# Mutating a nanobody against a bacterial toxin

A lone tryptophan, set in a helix, marked the binding site on the target, the toxin component of a bacterial toxin-antitoxin system. Beside it, an acidic loop led into a leucine-rich strand. All structures and outcomes here were computed, and experiments might show different binding effects.

Target sequence: MEFVFDPLKSDSSLAKHGIDFLAAQQLWNDSELLELPARTTGEPRSLVIGRIGLKHWSAVITYRDQSIRLISVRRSRPEEVELYEQF

Starting nanobody: QVQLVESGGGLVQAGGTLKLSCAASGSISSMTRMAWYRQAPGKQRELVASIFRADVTNYADSVKGRFTISKDNAENTLYLRMNSLKPEDTAVYYCKAIYDSWYERETYWGQGTQVTVSS

The two are predicted to dock like this:
């Protein structure tokens, strides 16, 4: 399985949110990673919520053939952390 | 409800190979994640390998390069191929499946299959 992403969005995420899309791939090391269908028109997307170290991160992804496309990553909002920890 | 039944365990000499299967009573294509855990006597259950819906895999450091997790959605079966087995791999191996929704996380466990690796 490969991760794909726009390098410019990854750079912007690092500057804006403190994580690039290479580092964000560590979310898939979280045994409790939560993946929920995101509401979208058109291409189906998922919201994943998980931990890297002590911090919670939320990513929007879509699936491309045999790849995961990372669309955006940011710190999880309080309600997303609550959902992750309820589960 | 989904039932999970593991098979393929047994006694094997160190350096040997085993292939574990986990048969599901329903579709596994909707599971957000499936995994193998193991528990040795007197120890806590630990994650061995996991596979996400998109076939992204994760392995415990102790098994990387030796074990391979895979699934077959058409057969509703999860697999663990174990090569270069060591005595420390001796444990009961459990299959786990997770279905995530906005309302709840449903977790299913199998009954386990014993793997014993003799020196």
């Amino acid at each position: 399985m490969e991760f794909v992403f726009d390098p410019l969005k990854s750079d912007s995420s690092l500057a804006k949110h403190g994580i690039d899309f290479l580092a964000a791939q560590q979310l898939w090391n979280d045994s409790e990673l939560l993946e929920l269908p995101a509401r979208t028109t058109g291409e189906p997307r998922s919201l994943v919520i998980g931990r890297i170290g002590l911090k919670h991160w939320s990513a929007v992804i879509t699936y491309r053939d045999q790849s995961i496309r990372l669309i955006s990553v940011r710190r999880s909002r309080p309600e997303e952390v609550e959902l992750y920890e309820q589960f | 409800q989904v039932q999970l039944v593991e098979s393929g365990g047994g006694l094997v000499q160190a350096g040997g190979t085993l292939k574990l299967s986990c048969a599901a009573s329903g579709s596994i294509s909707s599971m957000t994640r499936m995994a193998w855990y193991r528990q040795a006597p007197g120890k806590q259950r630990e994650l061995v390998a996991s596979i996400f819906r998109a076939d992204v895999t994760n392995y415990a450091d102790s098994v990387k390069g030796r074990f391979t997790i895979s699934k077959d959605n058409a057969e509703n079966t999860l697999y663990l191929r174990m090569n270069s087995l060591k005595p420390e791999d001796t444990a009961v191996y459990y299959c786990k499946a997770i279905y995530d929704s906005w309302y709840e996380r449903e977790t299913y466990w199998g009954q386990g299959t014993q793997v014993t690796v003799s020196s």

Numbering ran sequentially along each chain, without an antibody scheme. Each variant was made from, and compared with, the best nanobody so far, called the working design.

## D55N

Binder Asp55, in CDR2, grazed target Met1. D55N came out ahead in the prediction and became the working design. Asn55 also brushed target Gln66, though such light contacts hardly explained the gain.

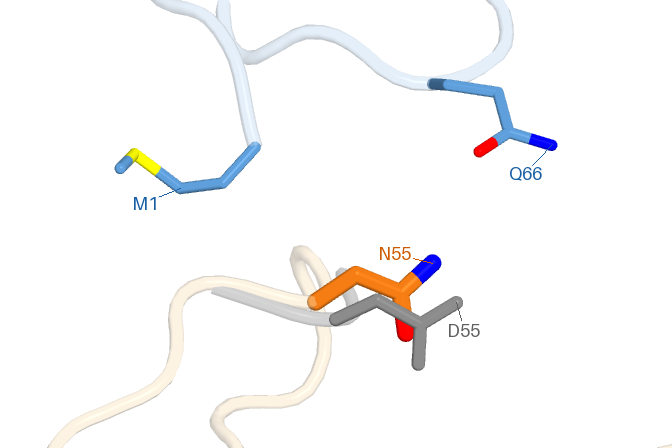
D55N, with the old side chain gray, the new one orange, and target Met1 and Gln66 blue. Only one of the repeated predictions is pictured each time, with dashes for its possible hydrogen bonds; the text counts only contacts that most of the models share.

## R105K

In CDR3, Arg105 formed a salt bridge with target Glu32, hydrogen-bonded to the backbone of Glu32 and Leu33, and lay against Phe87. Predicted binding was much weaker with R105K. Lysine kept the salt bridge and Phe87 contact but lost the backbone bonds, suggesting that charge could not replace arginine's branched array of hydrogen-bond donors.

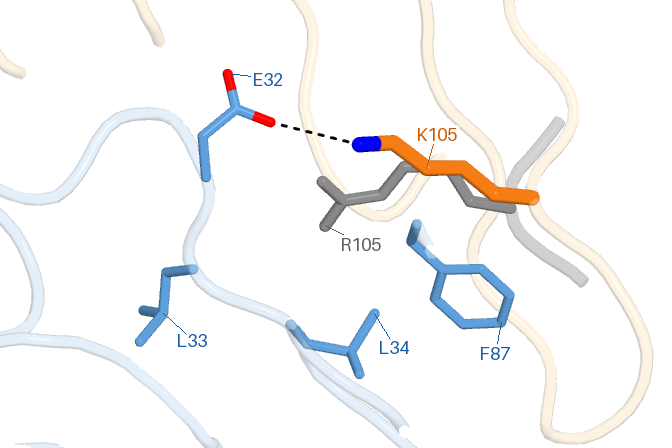
R105K beside target Glu32, Leu33 and Phe87.

## F52L, R53F, S101R and R105G

Binder Phe52 rested on target Trp28 and Leu33, and binder Arg53 paired with Glu35 and touched Tyr63. In CDR3, Ser101 skimmed target Leu36 and Phe87, while Arg105 held the acidic loop. The variant scored far below the working design. It could not be placed reliably; losing Arg105 was one plausible cause.

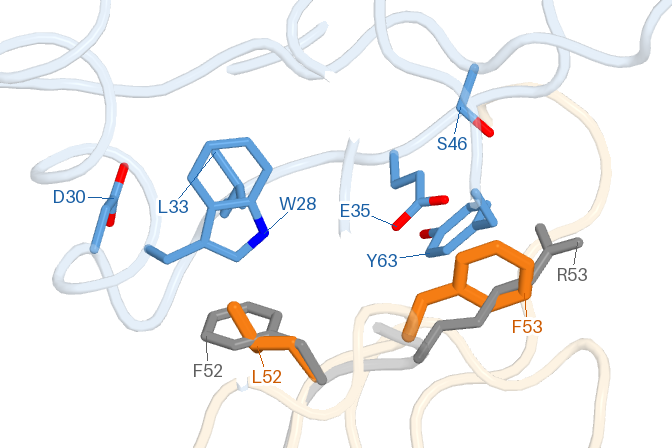
F52L and R53F laid onto the earlier pose, near target Trp28, Leu33, Glu35 and Tyr63.

## R53G

This mutation removed the CDR2 side chain that formed a salt bridge with target Glu35 and leaned on Tyr63. The variant was a better predicted binder and was carried forward. Gly53 only grazed Tyr63, but binder Phe52 traded target Leu33 for Met1 and Tyr63, and binder Asn55 settled against Gln66. Some neighboring contacts were lost, yet glycine may have let the loop seat better overall.

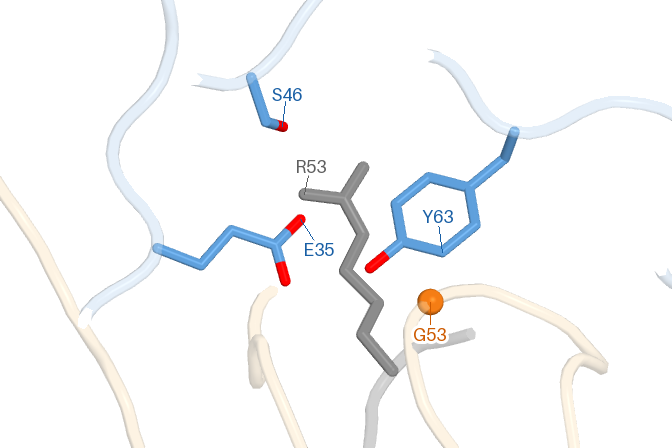
R53G with target Glu35, Ser46 and Tyr63.

## N55L, D100T, S101G and R105P

Binder Asn55 touched target Gln66, while binder Asp100 met Leu34 and hydrogen-bonded to the Glu35 backbone. Binder Ser101 was peripheral, and Arg105 gripped target Glu32 and Leu33. The combination came out far behind in the prediction, with no dependable pose. Proline could not supply arginine's bonds, although its effect was not isolated.

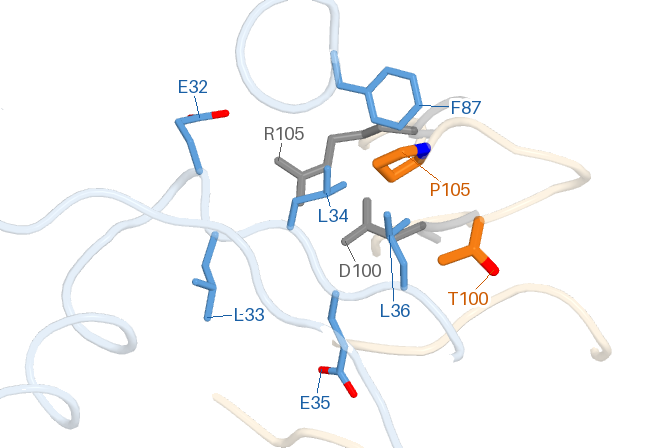
D100T and R105P on the earlier pose, with target Glu32 through Leu36 and Phe87.

## T32L

Thr32, in CDR1, sat against target Glu35. T32L was expected to hurt binding considerably. Leucine found no lasting contact, the pose shifted, and binder Arg33 lost its bond to the target Ser31 backbone. The larger side chain probably fitted poorly.

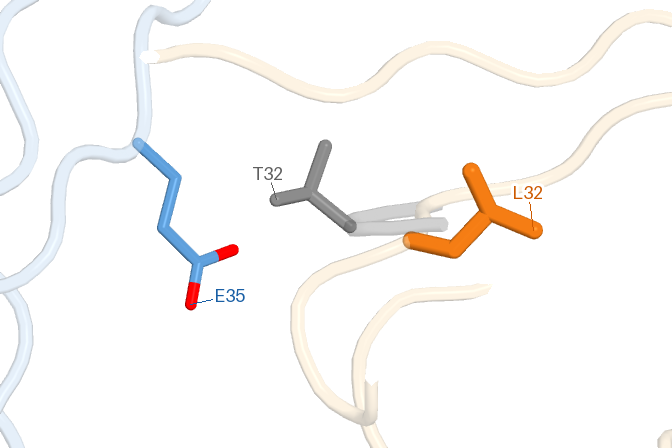
T32L beside target Glu35.

## A54G, N58K, Y103V and E106K

Binder Ala54 and Glu106 had no persistent contacts, Asn58 lay against target Met1, and Tyr103 brushed target Phe87. Predicted binding was stronger, and all four mutations entered the working design. Lys58 kept the Met1 contact and hydrogen-bonded to target Asn29 and the Trp28 backbone, restoring bonds that Asn58 had made at the start. Its reach may have helped, but no variant tested it alone.

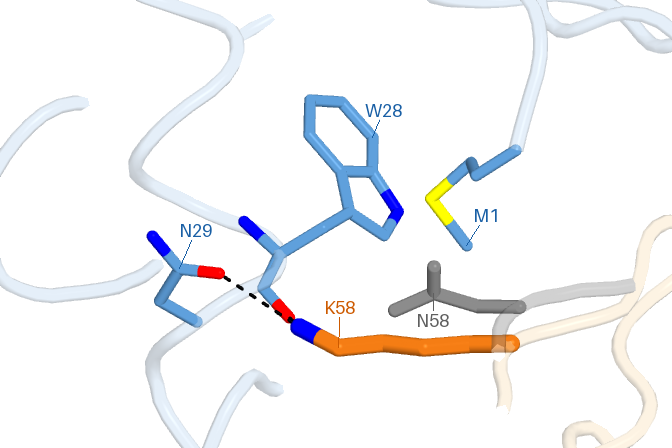
N58K with target Met1, Trp28 and Asn29.

## T32G, G53R, G54K and D100S

Binder Thr32 now only grazed target Glu35, both CDR2 glycines skimmed Tyr63, and binder Asp100 held Leu34 and the Glu35 backbone. This variant was a much poorer predicted binder. Ser100 preserved aspartate's contacts and Arg53 regained the Glu35 salt bridge, but binder Phe52 lost Tyr63 and binder Arg33 lost its Leu33 bond. Filling in the glycines possibly unsettled CDR2.

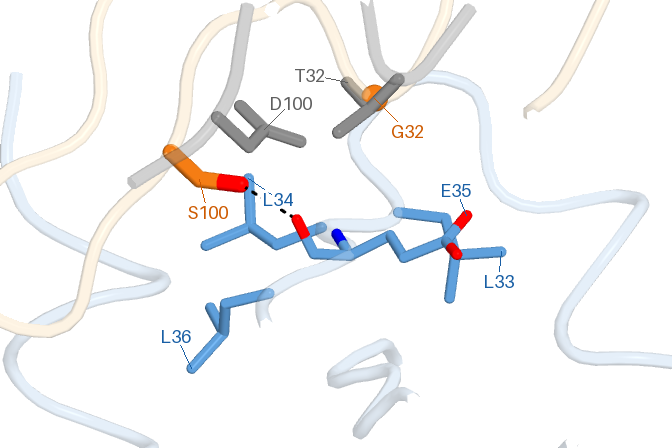
D100S and T32G near target Leu33 through Leu36.

## S101N

Binder Ser101 made glancing contact with target Leu36 and Phe87. S101N left predicted binding essentially unchanged and was not kept. Asparagine added only a faint touch on target Pro37, consistent with a peripheral position.

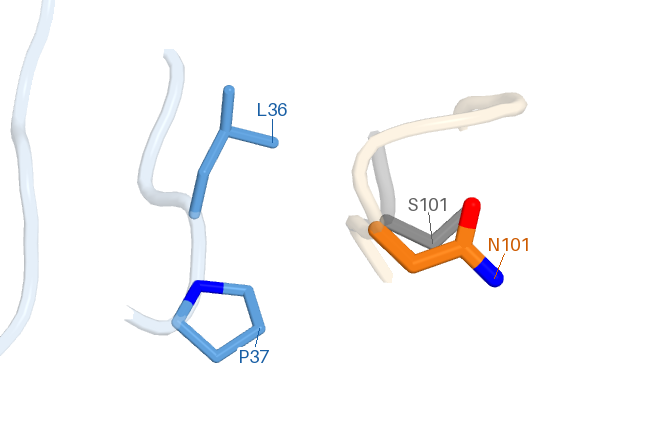
S101N beside target Leu36 and Pro37.

## F52L, G53D, G54K and V56Q

In CDR2, Phe52 covered target Met1, Trp28 and Tyr63, and the glycines lay near Tyr63. Binder Val56 nestled among target Met1, Tyr63, Gln66, Ser67 and Ile68. The variant fell far behind in the prediction. No trustworthy pose emerged, perhaps because a more polar loop suited this largely hydrophobic patch poorly.

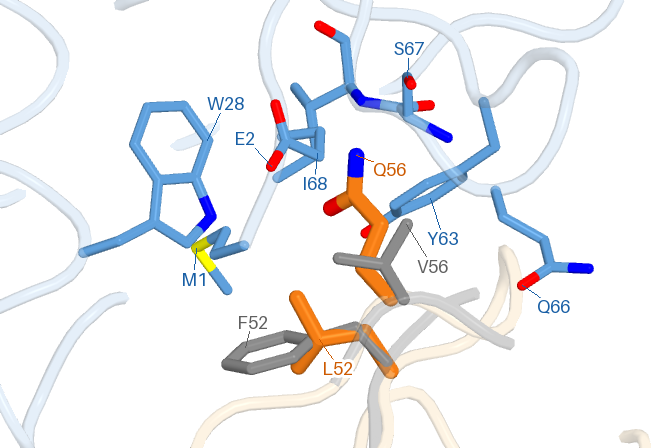
V56Q and F52L on the earlier pose, with target Met1, Trp28, Tyr63 and Ile68.

## R105W

Binder Arg105 still engaged target Glu32, Phe87 and the Leu33 backbone. R105W scored far below the working design, and its placement was uncertain. Tryptophan lacked the charge and, like lysine, the guanidinium group that this loop seemed to require.

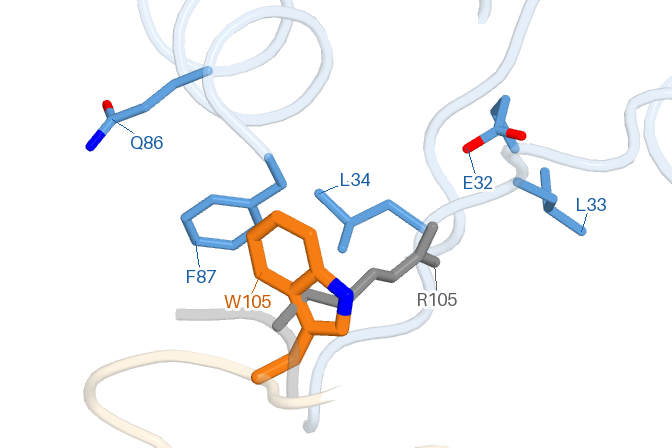
R105W laid onto the earlier pose, near target Glu32, Leu33 and Phe87.

## T32Y

Binder Thr32 lightly touched target Glu35. With tyrosine there, predicted binding was much weaker. The ring found no stable partner, and binder Arg33 again lost its bond to target Ser31. As with leucine, bulk seemed to disturb the neighboring residue.

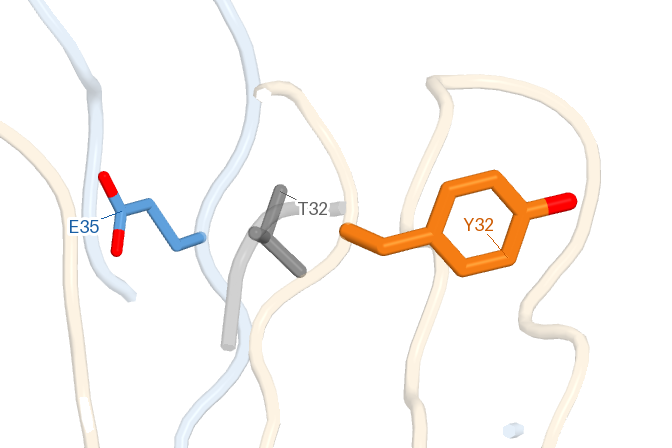
T32Y beside target Glu35.

## F52A

F52A removed the binder ring that lay against target Met1, Trp28 and Tyr63. The variant was a far poorer predicted binder and had no reliable pose. A methyl group presumably could not fill the space among those large side chains.

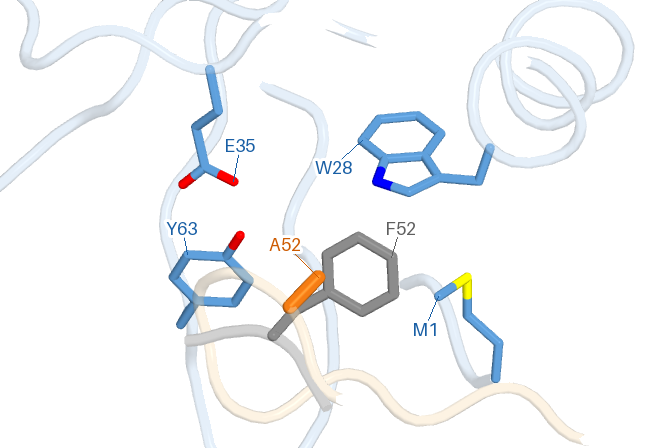
F52A on the earlier pose, with target Met1, Trp28 and Tyr63.

## D100K

Binder Asp100 contacted target Leu34 and hydrogen-bonded to the Glu35 backbone. D100K was expected to hurt binding greatly. No convincing complex was obtained; lysine may have been too long, or unsuitably charged, for a spot so close to the strand.

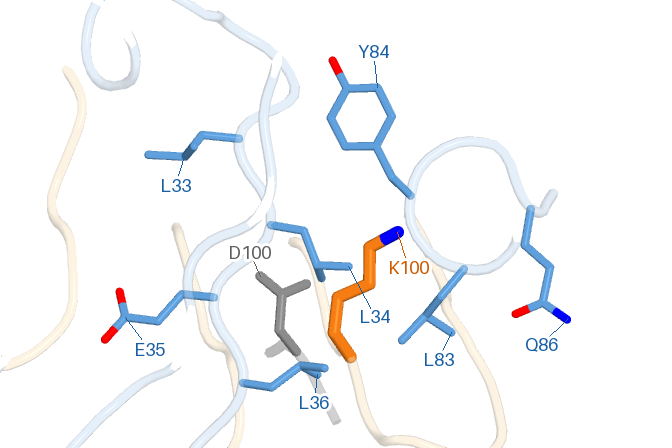
D100K laid onto the earlier pose, near target Leu34, Glu35 and Leu36.

## T32R

Arginine replaced binder Thr32, which skimmed target Glu35. The variant came out behind in the prediction. Arg32 lay along target Glu35 and Pro37 without forming a salt bridge. These contacts may have partly offset its bulk, since the loss was smaller than with leucine or tyrosine.

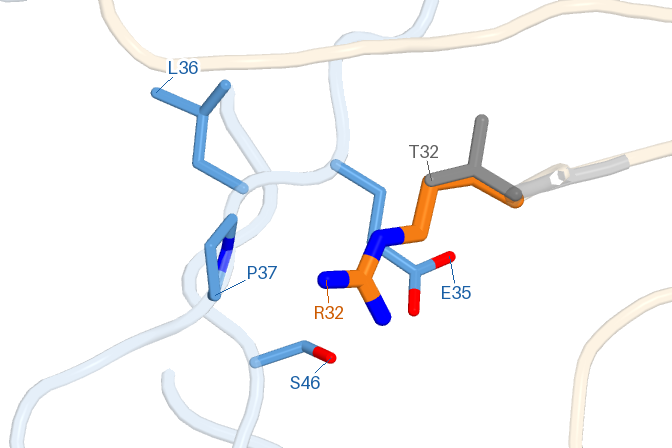
T32R with target Glu35, Leu36 and Pro37.

## E104T

Glu104, in CDR3, brushed target Phe87. E104T scored about level with the working design and was not adopted. Threonine made the same faint contact, suggesting that the charge mattered little.

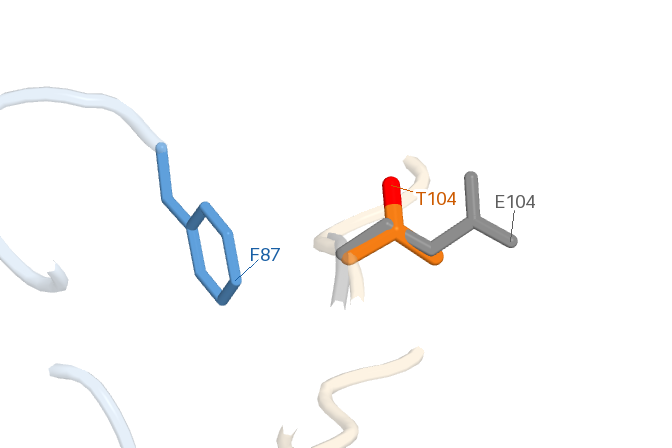
E104T beside target Phe87.

## S101D

S101D added a negative charge where binder Ser101 grazed target Leu36 and Phe87. Predicted binding stayed about the same, and serine was retained. Like asparagine, aspartate just reached target Pro37, apparently too lightly to matter.

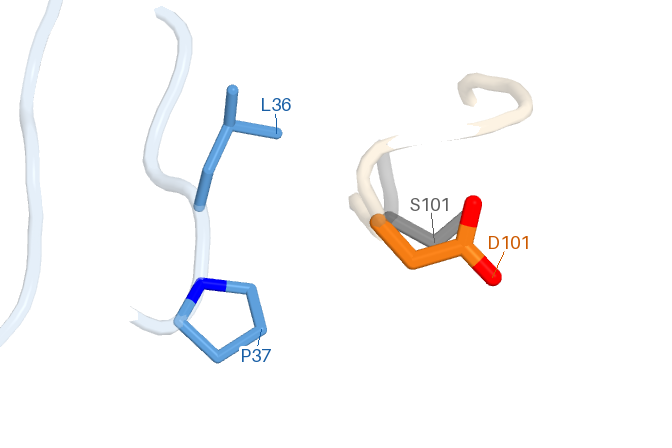
S101D beside target Leu36 and Pro37.

## The final design

The best design carried R53G, A54G, D55N, N58K, Y103V and E106K. It was a far better predicted binder than the starting nanobody, and its interface was modelled with confidence.

Final sequence: QVQLVESGGGLVQAGGTLKLSCAASGSISSMTRMAWYRQAPGKQRELVASIFGGNVTKYADSVKGRFTISKDNAENTLYLRMNSLKPEDTAVYYCKAIYDSWVERKTYWGQGTQVTVSS

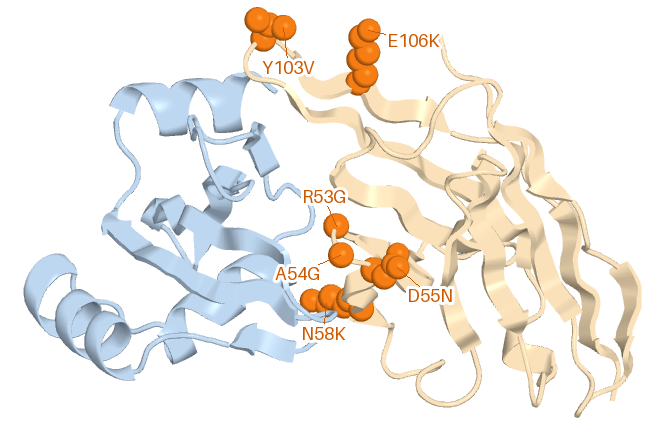
The final complex, with the target pale blue, the binder pale orange and the mutated side chains as orange spheres.

## What the predictions favored

Along the target's acidic loop and strand, the predictions favored hydrogen bonds to backbone. Binder Arg33 bonded to target Ser31 and Leu33, the short Asp100 to target Glu35, and Arg105 to target Leu33 while pairing with Glu32. Binder Trp102 bonded to target Pro37 and spread its ring over Leu36, Leu47 and Leu83. Arg33 and Trp102 were never mutated, so their importance was inferred from contacts alone.

Around target Trp28 and Tyr63, the favored CDR2 had an aromatic Phe52, a flexible Gly53 and a compact, hydrophobic Val56. A long donor, Lys58, reached target Asn29, though it and Gly54 were favored only as part of a group. A salt bridge to target Glu35 was dispensable.

On the binder, the predictions argued against bulk at position 32, alanine at 52, lysine at 100 and replacing Arg105, even with lysine. Positions 101 and 104 accepted the small polar substitutions tried alone, but gained nothing from them.